The surface covered by this antibody Fv is a largely helical face of a DUF6378 domain-containing protein from Sphingomonas, together with the loops beside it. It mixes aromatic, aliphatic and polar side chains. All structures and binding effects here are inferred by computation, not observed.

Target sequence: MSVETTLADRGTSYGEYTDGAKIAMDLFGIVQATPSYGSMSEDKQYAMFMFCAKMARLLNGDANHKDSWHDIAGYATLAHDRCVEVPA

Starting design: VH: QVQLQESGPGLVKPSETLSVTCTVSGGSISSSIAYWGWIRQPPGKGLEWIGSIHYSEYTQYNPSLKSRVTISVDTSKNQFSLKLSSVTAADTAVYYCARRALIRESDSGSSYSLIFDHWGQGTLVTVSS VL: DIQMTQSPSTLSASVGDSVTITCRASQSVEFFLAWYQQKPGKAPKLLIYKASTLHSGVPSRFSGSGSGTEFTLTISSLQPDDFATYYCQQNFLNPLTFGQGTKLEIK

Predicted starting complex, target first:
């Protein structure tokens, strides 16, 4: 795992939100409001937040930010590896 | 205006099941963007989240209580309920129901958050012989 | 689980003072922090969410700041109506957790 940029790392003690933080918070608010999010394990809930944070970075004017795309793939792989499959 | 009201027996014997029902008025429990939660407060102490339910019956529970707690929803009555089994004196508390809804302020700098924005008055449930 | 710790447990101040209550999370909750006011015999009332967003109808003398693990609630120009207990709550990951509370007493 690379060193991750989070909303809080760029948040300030001044109580201001960056534009990227606002995008991420809106995305995550919608995610949290869905029925299945509440049933997710903590690791999947965190992965969903990281998807929102990395998507916000890409949508906020840097669509070719390779580390964000890489991090999305990393969190998706971790979540996939922890899924419990229904026996056939 | 959404309003929540708790109801149920105020006294429960040890080892029995505590049961509280929340009736929602002024709005529908069948909101796709809201969770319906239970929070308790022992007398003179702080707040503890018990769990929440979506109207589609997806639930989430505090792990500290998960083995003893069931939350259910009855959309036809616009109600959701809490059952806590095998109670002891430690379960004596005011039980609040609350709506956790996706909200924001109209300010252009604001963004949405899923937050407990409406609470019932609470009902005291005492566990005693 | 994310533990929320408030300080101080009790705070005494006079009408007109400014007071600050702090809330510390055991791990980052980003901006997902709410503040509630609770008066005796009443349910909690939402004051602030997303660390610094003032809820509709809350007086502007209330403000919140912070991110990550450290948060503050500030009440400027304290009024008699502000006598209450204040709780922070992290709204980031389950289980949702509250601070233990800060009782604000008016001298």
């Amino acid at each position: 795992m690379s060193v991750e940029t989070t909303l809080a790392d760029r948040g300030t003690s001044y109580g201001e939100y960056t534009d990227g933080a606002k995008i991420a918070m809106d995305l995550f608010g919608i995610v949290q409001a869905t029925p299945s999010y509440g049933s997710m394990s903590e690791d999947k809930q965190y992965a969903m937040f990281m998807f929102c944070a990395k998507m916000a970075r890409l949508l906020n004017g840097d669509a070719n930010h390779k580390d964000s795309w890489h991090d999305i793939a990393g969190y998706a792989t971790l979540a996939h590896d922890r899924c419990v499959e229904v026996p056939a | 205006q959404v309003q929540l009201q708790e109801s149920g027996p105020g006294l429960v014997k040890p080892s029995e099941t505590l049961s509280v029902t929340c009736t929602v008025s002024g709005g529908s429990i069948s909101s796709s963007i809201a969770y319906w939660g239970w929070i308790r407060q022992p007398p003179g102490k702080g707040l503890e989240w018990i769990g929440s339910i979506h109207y589609s019956e997806y639930t989430q529970y505090n792990p500290s209580l998960k083995s003893r707690v069931t939350i259910s929803v009855d959309t036809s009555k616009n109600q959701f309920s809490l059952k806590l089994s095998s109670v002891t004196a430690a379960d004596t508390a005011v039980y609040y129901c609350a709506r956790r809804a996706l909200i924001r302020e109209s300010d252009s700098g604001s963004s949405y958050s899923l937050i407990f924005d409406h609470w019932g008055q609470g009902t005291l449930v005492t566990v005693s012989s | 689980d994310i533990q929320m710790t408030q300080s101080p447990s009790t705070l005494s101040a006079s009408v007109g003072d400014s007071v600050t209550i702090t809330c510390r999370a055991s791990q980052s909750v980003e901006f997902f922090l709410a503040w509630y006011q609770q008066k005796p015999g009443k349910a909690p009332k939402l004051l602030i969410y997303k660390a610094s967003t003032l809820h509709s109808g809350v007086p502007s003398r209330f403000s919140g700041s912070g991110s990550g693990t450290e948060f503050t609630l500030t009440i400027s120009s304290l009024q008699p109506d502000d006598f209450a207990t204040y709780y922070c709550q992290q709204n980031f990951l389950n289980p949702l957790t509250f601070g233990q509370g800060t009782k604000l007493e008016i001298k």

Binder residues are marked VH or VL and numbered sequentially along each chain; all other residues are the target's. The starting design, which has no reliable pose on the target, serves as the current lead until a mutation improves on it.

## Trial 1: VH Ser110

Up, down or flat: predicted binding after VH serine 110 to isoleucine? Down. This CDR-H3 mutation trades a small polar side chain for a branched hydrophobic one. Neither version docks reliably, so contacts cannot explain the drop.

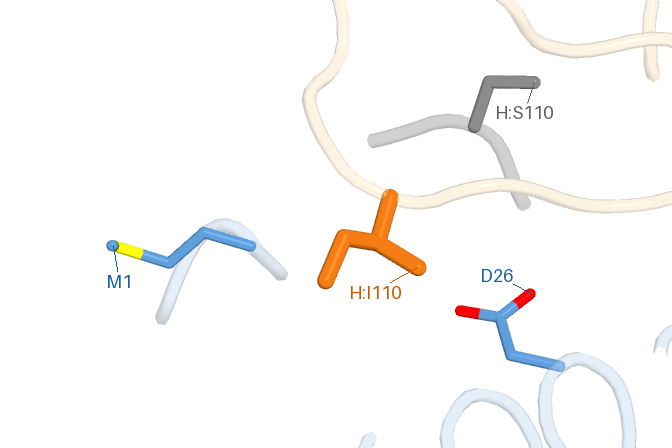
VH serine 110 to isoleucine near Met1 and Asp26, with the old binder overlaid on the new pose; close-ups show the old side chain gray, the new one orange and target residues blue. Only one of the repeated predictions is pictured each time, with dashes for its possible hydrogen bonds; the text follows the consensus of the predictions, so the two can differ.

## Trial 2: VL Lys50

Does VL lysine 50 to tryptophan improve predicted binding, or is it a liability? It's a liability. A bulky ring replaces a flexible, charged chain in CDR-L2, but the pose stays uncertain and the cause unknown.

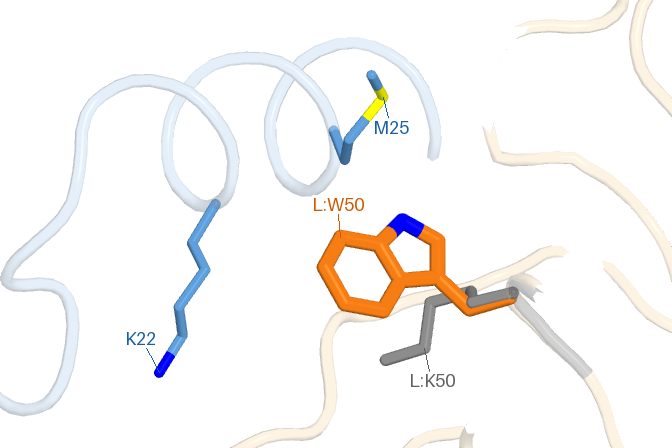
VL lysine 50 to tryptophan near Lys22 and Met25, with the old binder overlaid on the new pose.

## Trial 3: VL Leu93

What is the expected affinity change for VL leucine 93 to tyrosine? A decrease. CDR-L3 gains a larger, more polar side chain, with no trustworthy placement to show why that hurts.

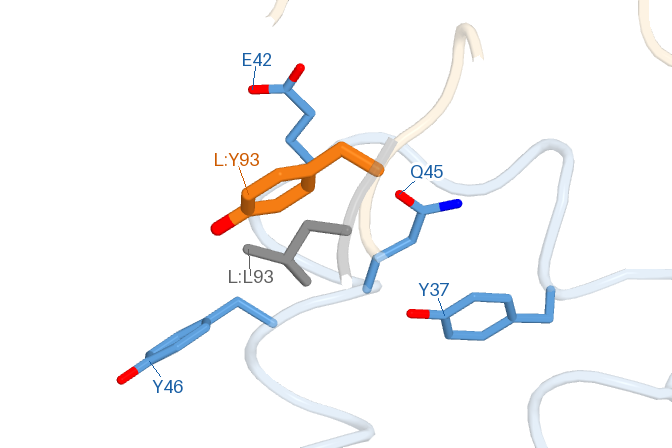
VL leucine 93 to tyrosine beside Tyr37, Glu42, Gln45 and Tyr46.

## Trial 4: VL Phe92

Is modelled binding up, down or flat after VL phenylalanine 92 to leucine? Down. This CDR-L3 position stays hydrophobic but loses its ring. Its contacts remain unresolved.

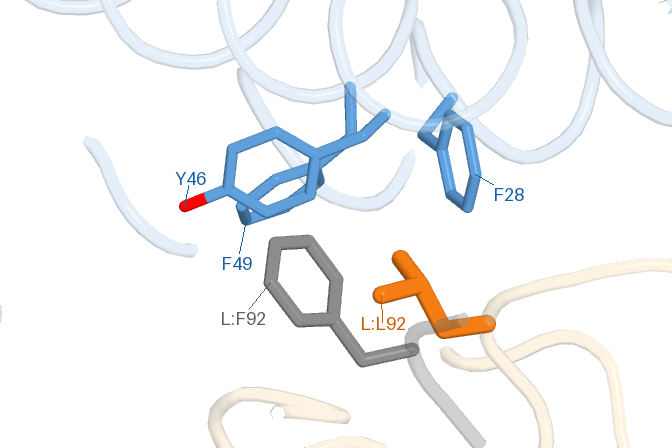
VL phenylalanine 92 to leucine beside Phe28, Tyr46 and Phe49.

## Trial 5: VL Phe32

Does VL phenylalanine 32 to valine help or hurt predicted binding? It hurts. Valine offers CDR-L1 much less surface for packing, though without a settled pose that explanation is a guess.

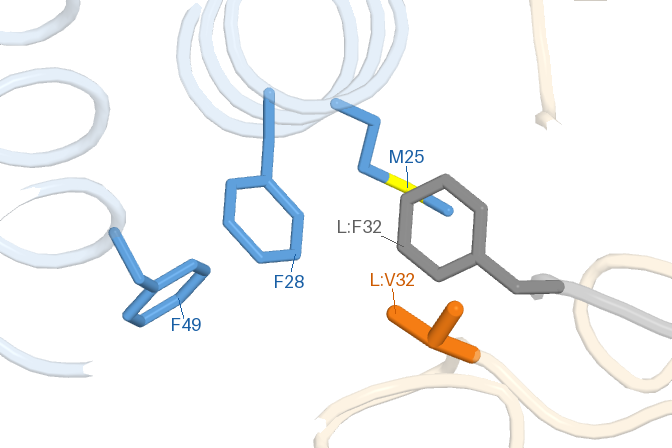
VL phenylalanine 32 to valine beside Met25, Phe28 and Phe49.

## Trial 6: VH Ile33

What affinity change is expected from VH isoleucine 33 to tyrosine? None to speak of. A credible pose does emerge, with the CDR-H1 tyrosine against the target's Ala33, but the starting design remains the current lead.

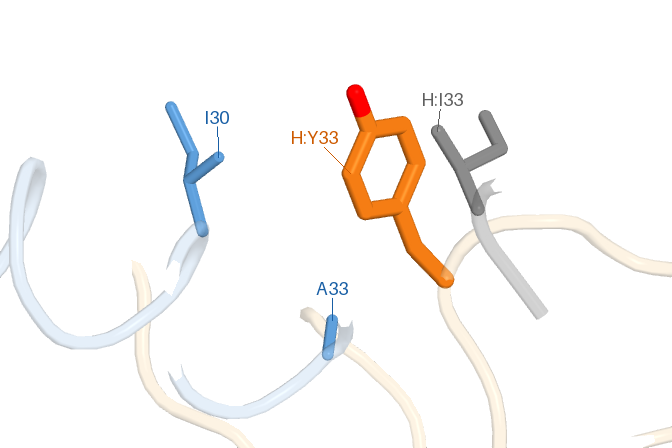
VH isoleucine 33 to tyrosine beside the target's Ile30 and Ala33.

## Trial 7: VL Phe92

Up, down or flat: computed binding after VL phenylalanine 92 to tyrosine? Down. The ring only gains a hydroxyl, and neither design is placed well enough to reveal what it does.

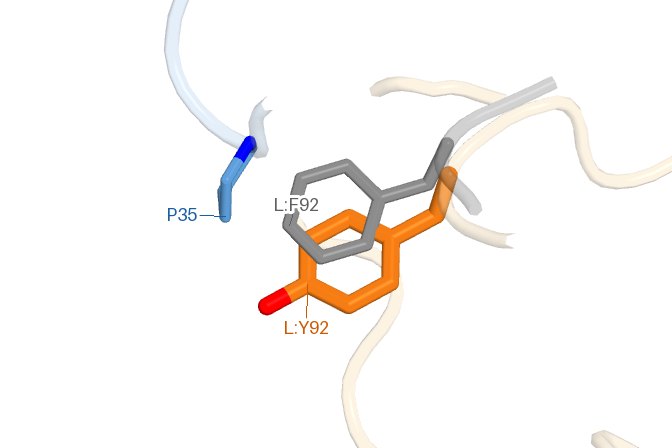
VL phenylalanine 92 to tyrosine near Pro35, with the old binder overlaid on the new pose.

## Trial 8: VH Leu114

Does VH leucine 114 to phenylalanine improve predicted binding, or is it a liability? It improves binding. The Fv now takes a defined position, with the new CDR-H3 ring resting on Gln32 and Ala33. A broad, flat side chain plausibly covers this stretch of helix better, since alanine leaves room for a close approach. This variant becomes the current lead.

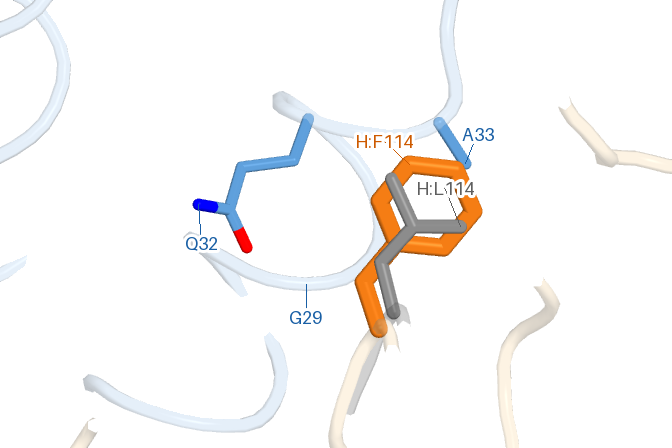
VH leucine 114 to phenylalanine beside Gly29, Gln32 and Ala33.

## Trial 9: VL Leu93

What is the expected affinity change for VL leucine 93 to valine? A decrease. Leucine lies against Glu42, Gln45 and Tyr46, while the shorter valine reaches only Glu42. Elsewhere, VH Tyr35 meets Pro35 and VL Asn94 hydrogen-bonds to the Gly38 backbone, but VL loses contacts with Thr5, Leu7 and Tyr17. Leucine's reach seems to help seat the chain.

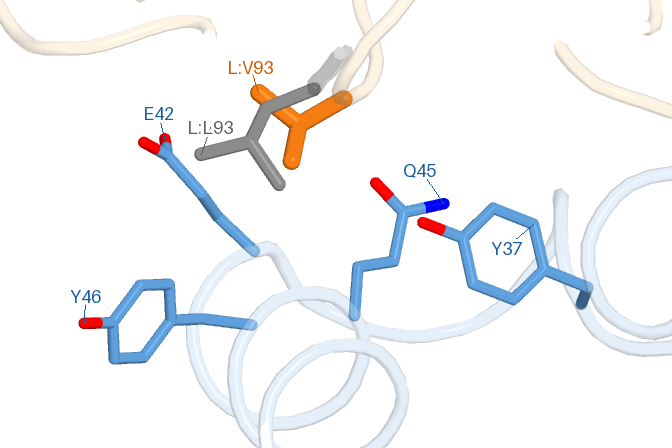
VL leucine 93 to valine beside Tyr37, Glu42, Gln45 and Tyr46.

## Trial 10: VL Leu93

Is predicted binding up, down or flat after VL leucine 93 to asparagine? Far down. The pose that holds leucine against Glu42, Gln45 and Tyr46 is no longer dependable. Asparagine has a similar shape but is polar, suggesting that this spot needs hydrophobic character.

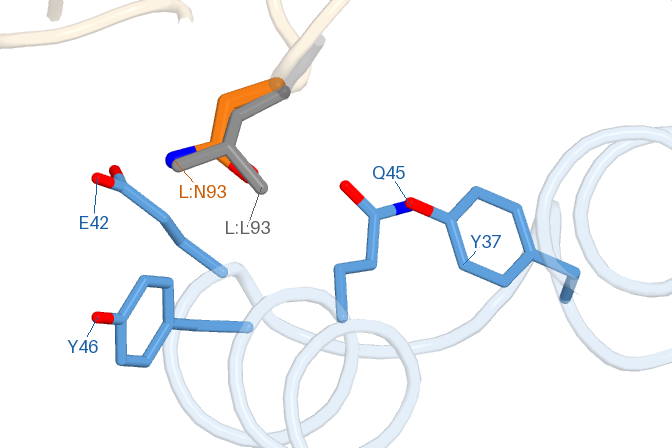
VL leucine 93 to asparagine, overlaid on the earlier pose beside Tyr37, Glu42, Gln45 and Tyr46.

## Trial 11: VL Asn94

Does VL asparagine 94 to glycine help or hurt modelled binding? It helps. Glycine gives up asparagine's packing against Gln45 but keeps the backbone hydrogen bond to it, while VH Tyr35 gains contact with Pro35. Glycine's flexibility may let CDR-L3 settle more comfortably. The mutation joins VH Phe114 in the current lead.

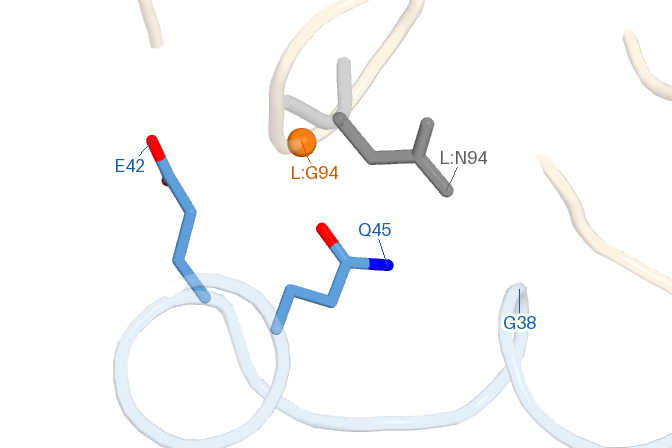
VL asparagine 94 to glycine beside Gly38, Glu42 and Gln45.

## Trial 12: VH Tyr35

What affinity change is expected from VH tyrosine 35 to lysine? A large decrease. The CDR-H1 tyrosine covers Ala33, Thr34 and Pro35 and hydrogen-bonds to the backbone of Thr34 and Pro35. With lysine, no convincing pose survives. A flexible, charged chain probably cannot replace a rigid ring and its hydroxyl at this uncharged loop.

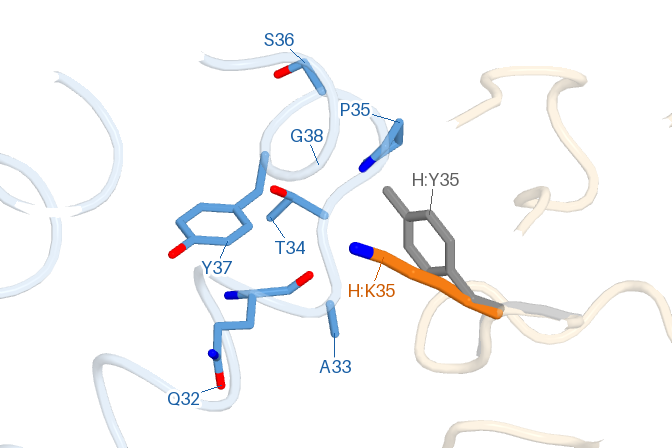
VH tyrosine 35 to lysine, overlaid on the earlier pose beside the target's Gln32 through Gly38.

## Trial 13: VH Gln60

Up, down or flat: predicted binding after VH glutamine 60 to asparagine? Up. Glutamine in CDR-H2 simply touches Gly38; asparagine also hydrogen-bonds to its backbone, probably because the shorter chain positions the amide better. VH Tyr35 trades its Pro35 contacts for packing on Gly38 and a bond to the Gln32 backbone, and VL Phe32 leaves Leu7. The current lead takes on this mutation too.

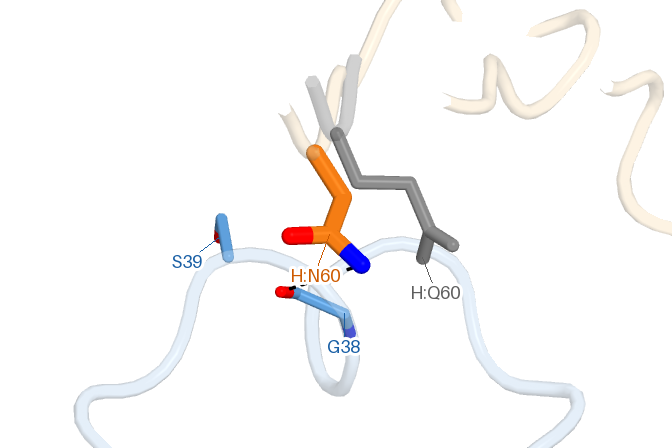
VH glutamine 60 to asparagine beside Gly38 and Ser39.

## Trial 14: VL Leu93

Does VL leucine 93 to threonine improve computed binding, or is it a liability? It's a liability. Leucine now spans Gln45 and Tyr46, and threonine keeps only Gln45. With tyrosine, valine and asparagine also faring worse, the site appears to suit leucine's particular length and nonpolar tip.

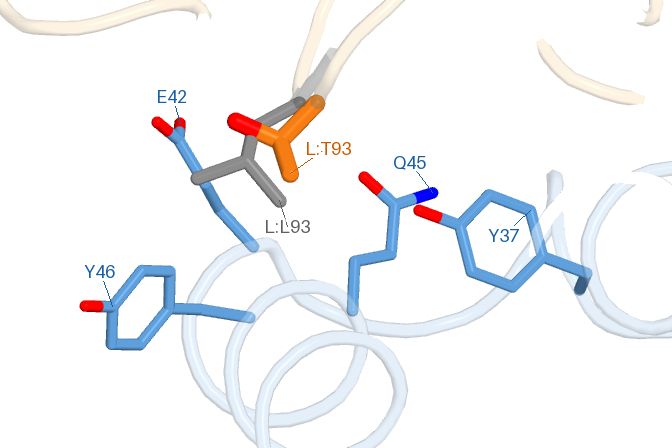
VL leucine 93 to threonine beside Tyr37, Glu42, Gln45 and Tyr46.

## Trial 15: VL Thr53

What is the expected affinity change for VL threonine 53 to isoleucine? A decrease. The CDR-L2 threonine hydrogen-bonds to Tyr17, whereas isoleucine has no hydroxyl and makes no lasting contact with the target. VL Lys50 also loses Met25. This position seems to need a polar partner for the tyrosine.

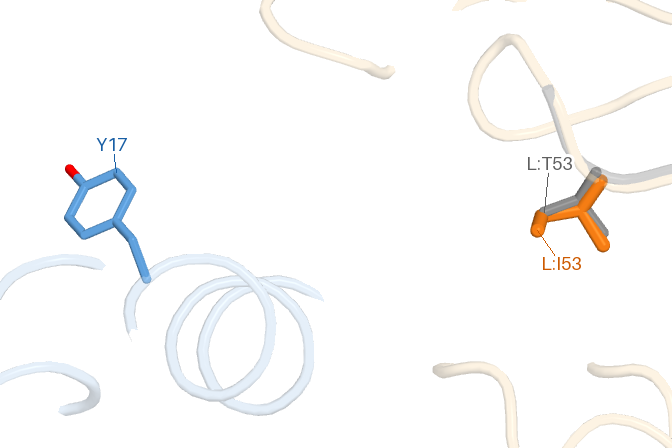
VL threonine 53 to isoleucine beside Tyr17.

## Trial 16: VL Phe32

Is modelled binding up, down or flat after VL phenylalanine 32 to leucine? Sharply down. The ring bridges Met25, Phe28 and Phe49, but leucine retains only Phe28. VL Thr53 loses its bond to Tyr17, and VH Tyr35 swaps its Gln32 bond for Pro35 contacts. Together with the valine result, this suggests that smaller aliphatic side chains cannot fill the patch.

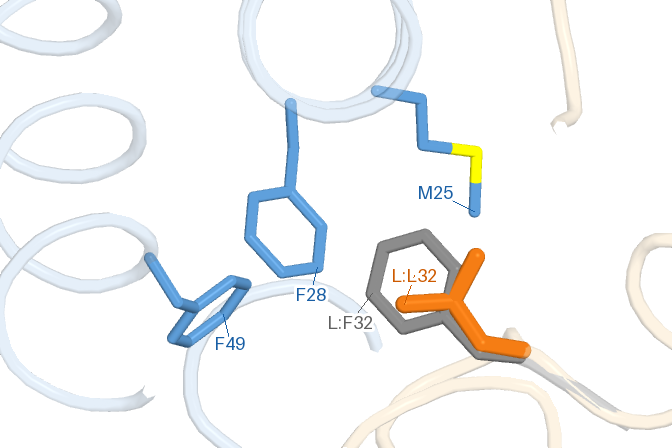
VL phenylalanine 32 to leucine beside Met25, Phe28 and Phe49.

## Trial 17: VL Phe92

On the current lead, does VL phenylalanine 92 to tyrosine help or hurt predicted binding? It hurts badly. Phenylalanine nestles among Phe28, Tyr46 and Phe49, and its backbone hydrogen-bonds to Tyr37. The tyrosine variant cannot be placed reliably, perhaps because its hydroxyl crowds this aromatic cluster. Leucine's earlier drop also points to a close fit for phenylalanine.

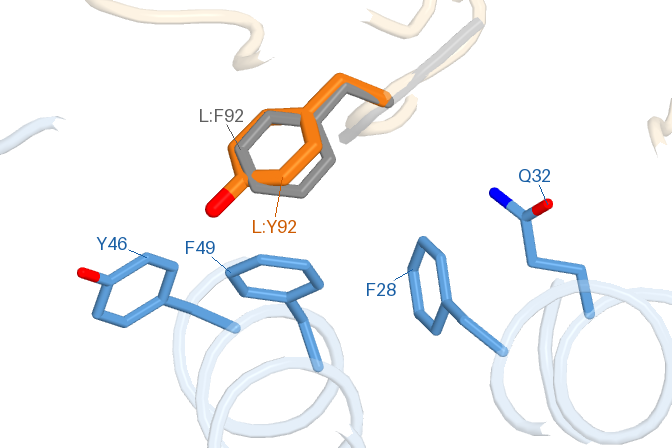
VL phenylalanine 92 to tyrosine, overlaid on the earlier pose beside Phe28, Gln32, Tyr46 and Phe49.

## The resulting design

The best design carries VH leucine 114 to phenylalanine, VL asparagine 94 to glycine and VH glutamine 60 to asparagine. It is predicted to bind far better than the start, with moderate confidence in the interface.

Final design: VH: QVQLQESGPGLVKPSETLSVTCTVSGGSISSSIAYWGWIRQPPGKGLEWIGSIHYSEYTNYNPSLKSRVTISVDTSKNQFSLKLSSVTAADTAVYYCARRALIRESDSGSSYSFIFDHWGQGTLVTVSS VL: DIQMTQSPSTLSASVGDSVTITCRASQSVEFFLAWYQQKPGKAPKLLIYKASTLHSGVPSRFSGSGSGTEFTLTISSLQPDDFATYYCQQNFLGPLTFGQGTKLEIK

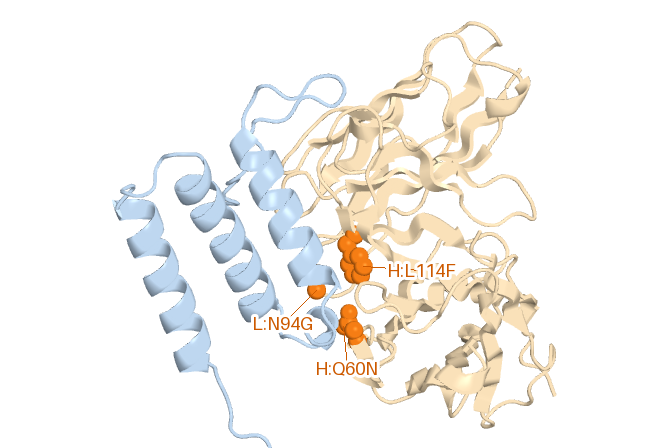
The whole final complex, with the target pale blue, the binder pale orange and side chains that differ from the start as orange spheres.

## What this target wants

The predictions favor hydrophobic packing on the helices: phenylalanines at VL 32 and 92 over the patch formed by Met25, Phe28, Tyr46 and Phe49, leucine at VL 93 against Gln45 and Tyr46, and phenylalanine at VH 114 on Gln32 and Ala33.

Around that core, they favor well-placed hydrogen bonds. Tyrosine at VH 35 and asparagine at VH 60 engage exposed backbone between Gln32 and Gly38, threonine at VL 53 partners Tyr17, and glycine at VL 94 holds Gln45 through its backbone alone.

They argue against shrinking either VL ring, adding a hydroxyl at VL 92, putting shorter or more polar residues at VL 93, placing lysine at VH 35, or removing the hydroxyl at VL 53. Extra hydrophobic bulk is no general remedy: it brings no predicted gain at VH 110 or VL 50.